The chemical problem at this site on bacterial heat shock protein 15 was how to grip a surface that mixes small hydrophobic side chains with polar groups and charges. Burying its valines and alanines can pay, but neighbouring carboxylates and backbone groups need new partners if they lose their water.

The target sequence was: MTTIDATDAAVRLDRWLHATRWFKTRSIAVDAINNGRVEINGERAKPAKLVRTGDVLRIRRPPLVHEVVVTGLIERRVAAPLAQAQYAETAASIAARSRLEEQLALARVVEERRGGKLDRKDRRARERLKRSPDWAGNDGNPPT

The starting nanobody, numbered sequentially along its chain, was: EVQLVESGGGLVQAGGSLRLSCVASGIPLDDGYGAWYRQPPGNERDWVATIVDDQKFFADSVKGRFTVSRDNAKNTLYLQMNSLEPEDTATYYCWDMDNKIWGQGTLVTVSS

Here is the predicted structure of the unmutated complex.
Amino acid sequence: MTTIDATDAAVRLDRWLHATRWFKTRSIAVDAINNGRVEINGERAKPAKLVRTGDVLRIRRPPLVHEVVVTGLIERRVAAPLAQAQYAETAASIAARSRLEEQLALARVVEERRGGKLDRKDRRARERLKRSPDWAGNDGNPPT
Amino acid sequence: EVQLVESGGGLVQAGGSLRLSCVASGIPLDDGYGAWYRQPPGNERDWVATIVDDQKFFADSVKGRFTVSRDNAKNTLYLQMNSLEPEDTATYYCWDMDNKIWGQGTLVTVSS
Repeated sequence: MTTIDATDAAVRLDRWLHATRWFKTRSIAVDAINNGRVEINGERAKPAKLVRTGDVLRIRRPPLVHEVVVTGLIERRVAAPLAQAQYAETAASIAARSRLEEQLALARVVEERRGGKLDRKDRRARERLKRSPDWAGNDGNPPT
Repeated sequence: EVQLVESGGGLVQAGGSLRLSCVASGIPLDDGYGAWYRQPPGNERDWVATIVDDQKFFADSVKGRFTVSRDNAKNTLYLQMNSLEPEDTATYYCWDMDNKIWGQGTLVTVSS
């Protein structure tokens, strides 16, 4: 299966992100790029920026951040196994995500053990860690 | 002044080996990101290998034949090229992602 014309050695960032299933639609990928959630080689990018193999992308899907090396180029959205074959995540990125997930899980356990009766200072610290507080356990609505 | 200087290129017969060096000056290479690219005659510059900390990534065309390494004490990035093929003929460049600079390149010619 050929995913790139023989004359193309680069793909628009917005197309690559959609094609590799990082974002569900191209429009969502464009919004993420314009909001500074995607960097190429340590720099903020525009949606039309060309991606080449060897580029290092940082992709922020809060609260998570992914760092990947581009190993292949495609312009059209494909099934997940082929999409995942187009990049490789760095070990540092995997480790950082694992540490964050552990911290969030521990914070949830502490909150459950204390019955939600943290003092005001501790509560604010934990909320900054969680990113988007959800206080409405019974009705599911986030606090304001 | 920040510079990257490649060396170690030359003429080699197919099946041979070469070790390329990239010496950085004016910056340390200890921040974890280094890469090798190559430009075959008449073609665009292609990615070859990247090292991030201790993790190594390779283009499909060189997997199993090339390896990349770094010596922080010597401020040097290396590319070990084995089982060379005529298609590996190119000018080889090192790239430092953090400072966005290229070396001047070193020519590798692989003859049949």

All structures and binding effects here were computed and would need confirming by experiment.

In the starting model, the binder's W47 lay against target T53, G54, V69 and T71, and its F57 against V69, A88 and T90. Binder Y33 touched target V56 and hydrogen-bonded to E67. Each mutant was compared with the template, the best design up to that point.

The M97I mutant was predicted to bind far more weakly than the template. In CDR3, methionine had rested against target N41 and V56, and with isoleucine the complex could not be placed reliably. A shorter, β-branched side chain may have fitted poorly where a flexible one had served.

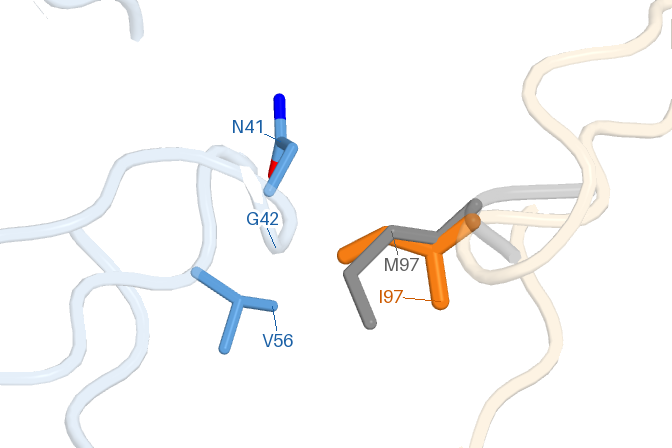
M97I beside target N41, G42 and V56, with the old side chain gray, the new one orange and target residues blue. In every panel, a dashed line is a polar contact in that particular model; only those that persist from model to model count as bonds in the text.

After Q55D and M97L, the binder showed a large loss in predicted affinity. Q55, in CDR2, had touched target T90 and A91 and hydrogen-bonded to the A91 backbone. Both mutations shortened a contacting side chain, but with no dependable binding geometry, neither could be singled out.

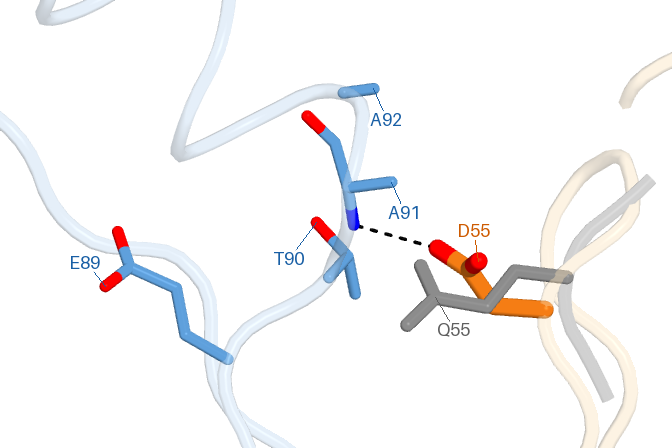
Q55D with target E89, T90, A91 and A92.

With D31G, Q55D, N99S and K100S, modelled binding moved downward. Binder D31 and N99 had made no lasting contacts, whereas K100 had hydrogen-bonded to the target's N41 backbone and lain against E43. Losing a positive charge beside that glutamate may have hurt, though the mutant's placement was uncertain.

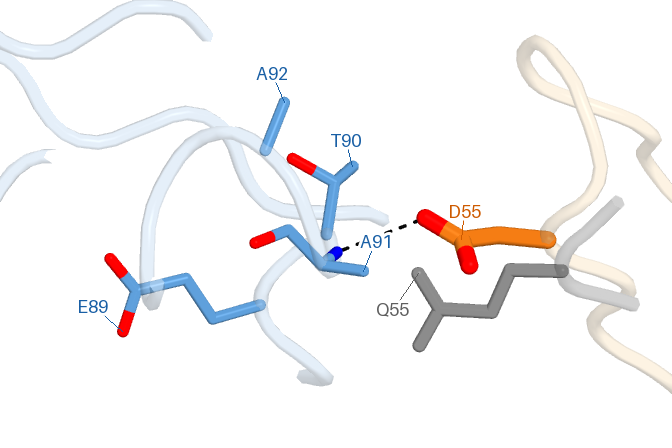
Q55D and the target stretch from E89 to A92.

The combination of D31G, Q55D, M97L and D98N was predicted to be strongly beneficial, and became the template. Binder D55 kept the hydrogen bond to the target's A91 backbone, and L97 touched N41 but no longer V56. The nanobody shifted, so that its Y37 and T50 hydrogen-bonded to the backbones of target T53 and G54 respectively. T50 also met target V69, while Y33 lost its packing against E67 but kept the hydrogen bond.

Only D31G and D98N separated this mutant from the earlier Q55D and M97L pair, yet neither position steadily touched the target. Removing those two negative charges, or loosening CDR1 with glycine, may have helped indirectly.

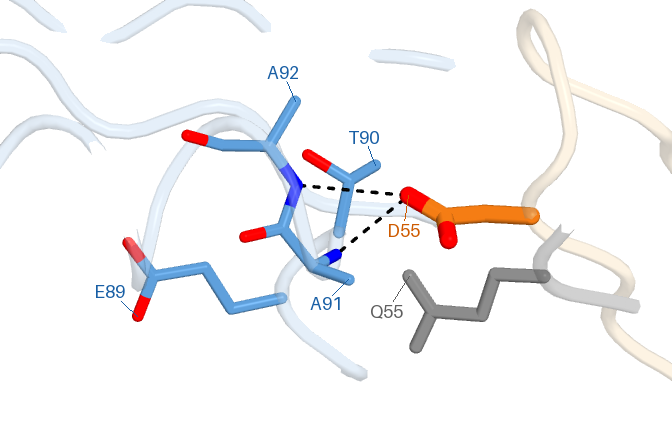
Q55D near target E89, T90, A91 and A92.

The mutant carrying Y33I and F57L was expected to bind much more weakly than this template. Y33, in CDR1, had covered target N41 and V56 and bonded to E67, while F57, in CDR2, had spanned V69, A88, E89 and T90. No clear arrangement emerged, plausibly because smaller aliphatic groups could replace neither the broad rings nor the hydroxyl.

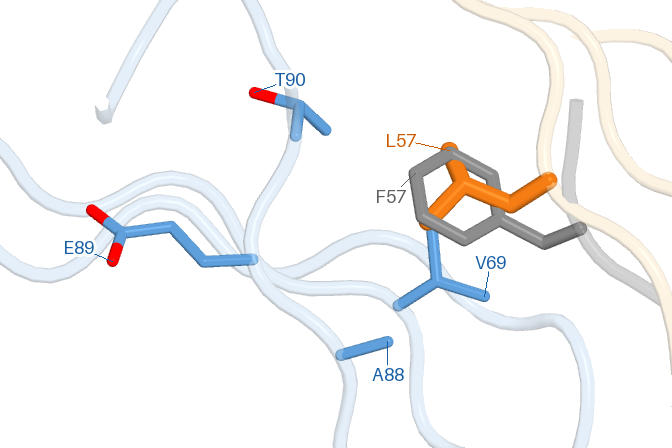
F57L with target V69, A88, E89 and T90.

For D55L with K100L, the prediction was much weaker binding. The template's D55 had bonded to the target's A91 backbone, and its K100 had formed a salt bridge with E43. Leucine side chains can do neither, which may explain why the model found no convincing complex.

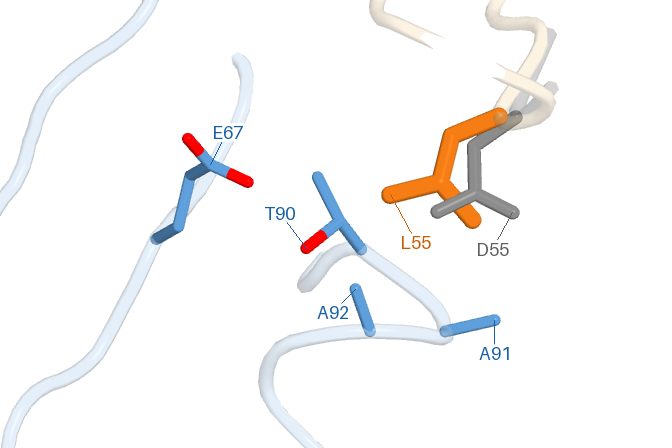
D55L, laid onto the template's pose, with target E67, T90, A91 and A92.

Y33D, T50P, D55E and L97Q together brought a steep fall in computed affinity. The docking was unresolved, and several causes were possible. Aspartate put a negative charge where tyrosine had bonded to target E67, and proline removed the threonine that had engaged the G54 backbone. The other mutations lengthened the side chain at target A91 and made the one at N41 polar.

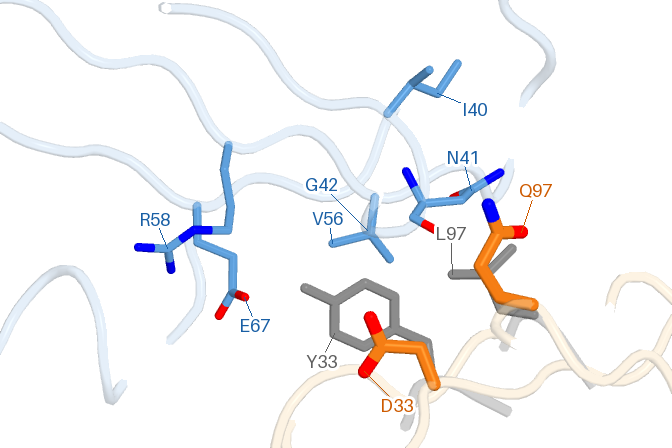
L97Q and Y33D, laid onto the template's pose, near target N41, V56, R58 and E67.

After D55N and F57Y, modelled binding dropped sharply. Both looked conservative, but no trustworthy complex resulted. Asparagine removed the charge beside target A91, near the start of a helix, where backbone NH groups often favor a carboxylate. Tyrosine added a hydroxyl to the ring lying on V69 and A88. Either could have been responsible.

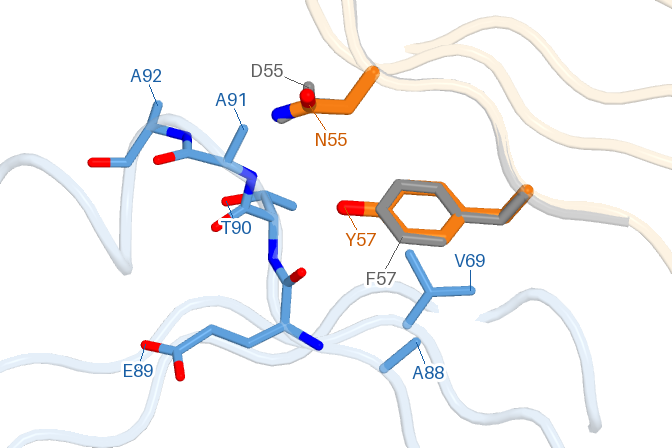
F57Y and D55N, overlaid on the template's pose, with target V69, A88, T90 and A91.

Y33F with L97D was predicted to be detrimental. Binder F33 still covered target N41 and V56 but lacked the hydroxyl to bond with E67, and D97 still touched N41. Elsewhere, binder T50 lost its contacts with target G54 and V69, and K100 its salt bridge with E43. The missing hydroxyl, the new charge or both apparently loosened the wider interface.

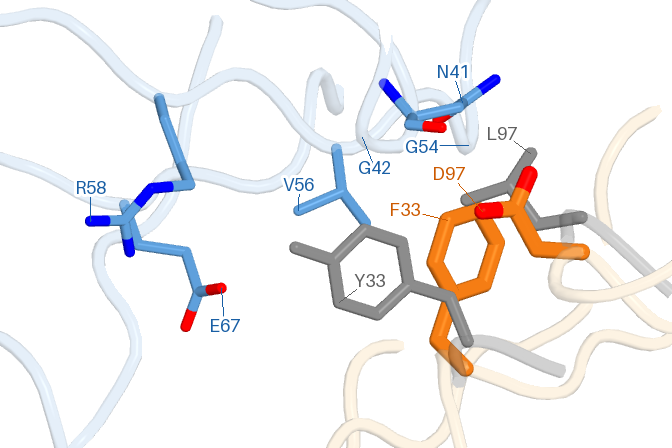
Y33F and L97D with target N41, V56, R58 and E67.

The D55Y and K100H mutant was expected to bind far less strongly than the template. Its orientation was uncertain, but tyrosine was probably bulky for the spot at target A91. Histidine, shorter than lysine and mostly neutral, would also be a poor partner for target E43.

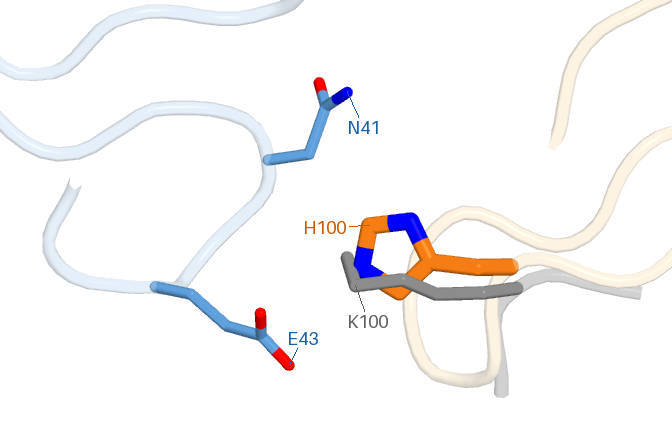
K100H, laid onto the template's pose, with target N41 and E43.

V52D with D55N gave much weaker predicted binding. V52, in CDR2, had leaned on target T90, and the model could not settle the mutant in place. Burying a carboxylate there may have been costly, although the accompanying change beside target A91 confounded that reading.

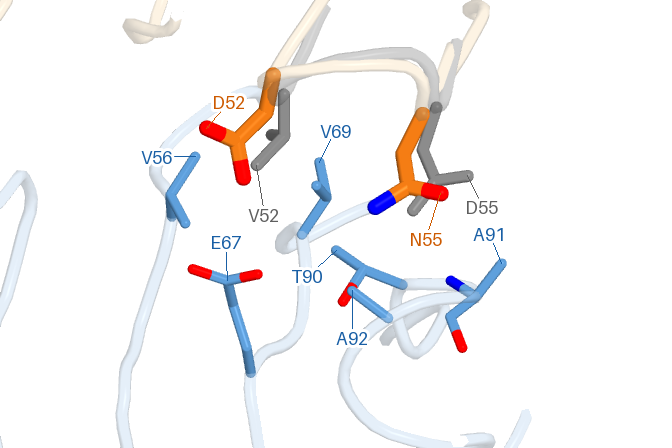
V52D and D55N, overlaid on the template's pose, near target E67, V69, T90 and A91.

T50N, V52A, F57M and L97F produced a large loss in computed affinity, again without a well-defined complex. The CDR2 mutations reshaped or trimmed the side chains covering target V69 and T90, while F97 brought a larger ring toward N41. Their effects could not be separated.

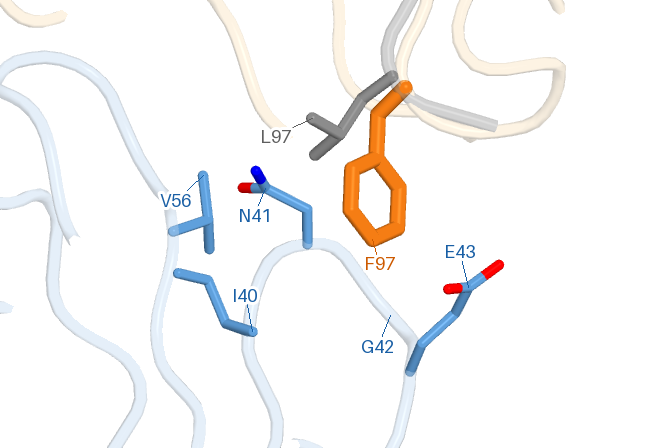
L97F, laid onto the template's pose, with target N41, G42, E43 and V56.

With G32K alone, modelled binding moved upward, and this mutant became the template. The CDR1 glycine had made no lasting contact, whereas lysine formed a salt bridge with target E67. It also came close to the positive R58, but the attraction seemingly outweighed that repulsion.

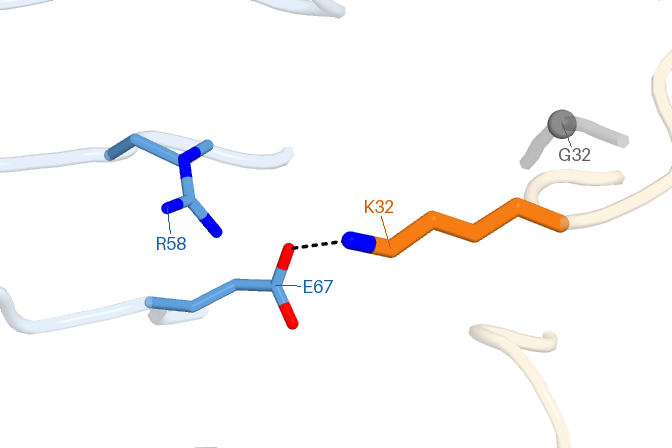
G32K with target R58 and E67.

D55N with F57I was predicted to be severely detrimental. D55 had engaged target T90 and A91, and F57 had covered V69, A88 and T90, but the mutant had no reliable placement. Isoleucine probably covered that patch poorly, and the lost charge may have contributed.

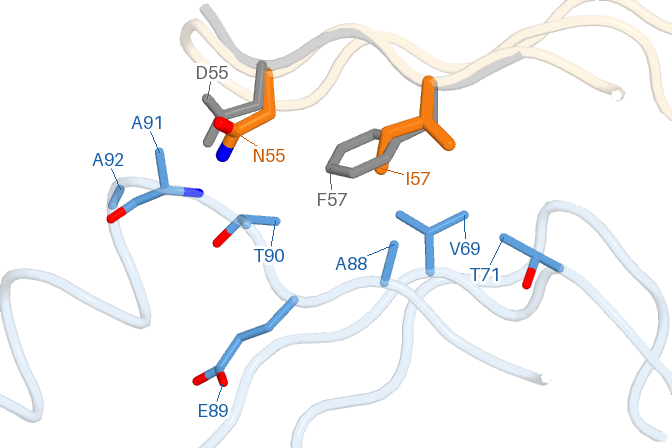
F57I and D55N, overlaid on the template's pose, with target V69, A88, T90 and A91.

The P28S and G34L mutant was expected to bind more strongly than the template, and was carried forward. Neither CDR1 position steadily touched the target, before or after. Binder Y33 gained contact with target N41, while K100 lost its packing against E43 but retained the salt bridge. K32 moved out of contact with both target R58 and E67, so its salt bridge was dispensable in this background. The loop may have been reshaped, but the contacts did not explain the gain.

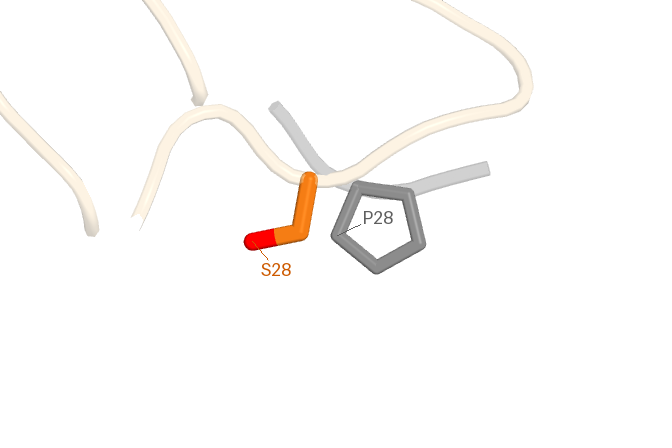
P28S, with no target residue close enough to be drawn.

That mutant was the best overall, with a confidently modelled interface and far better predicted binding than the start. It carried P28S, D31G, G32K, G34L, Q55D, M97L and D98N.

Its sequence was: EVQLVESGGGLVQAGGSLRLSCVASGISLDGKYLAWYRQPPGNERDWVATIVDDDKFFADSVKGRFTVSRDNAKNTLYLQMNSLEPEDTATYYCWDLNNKIWGQGTLVTVSS

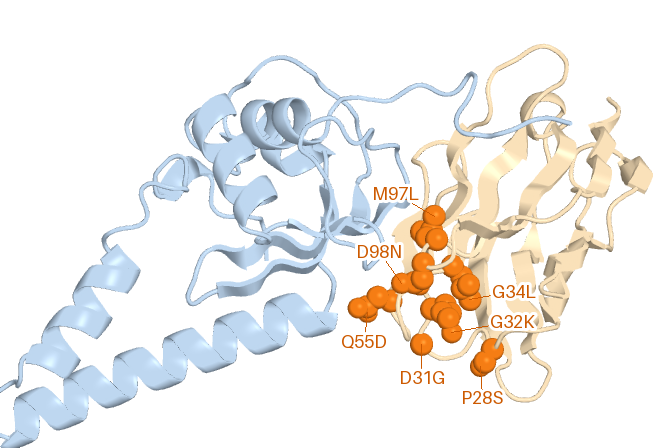
The final complex, with the target pale blue, the binder pale orange and side chains that differ from the start as orange spheres.

The predictions favored aromatic cover for the target's hydrophobic patches: binder W47 and F57 around V69, and Y33 over V56 with its hydroxyl reaching E67. They also favored polar partners for the target backbone, with binder Y37 at T53, T50 at G54 and a short carboxylate, D55, at A91. Binder V52 and L97 supplied modest nonpolar contacts at target T90 and N41, and K100 supplied a positive charge for E43. The framework residues E44 and R45 met the target's N-terminal loop, but like W47 and Y37 they were never varied.

The changes to avoid appeared to be isoleucine at binder position 97, shrinking the rings at 33 or 57, replacing D55 or K100, and adding acids at 33, 52 or 97. Apart from M97I, these were tested only in combinations, so the individual warnings remained tentative. The most promising room for change lay in loop positions at or beyond the edge of the interface, chiefly in CDR1, which every predicted gain involved.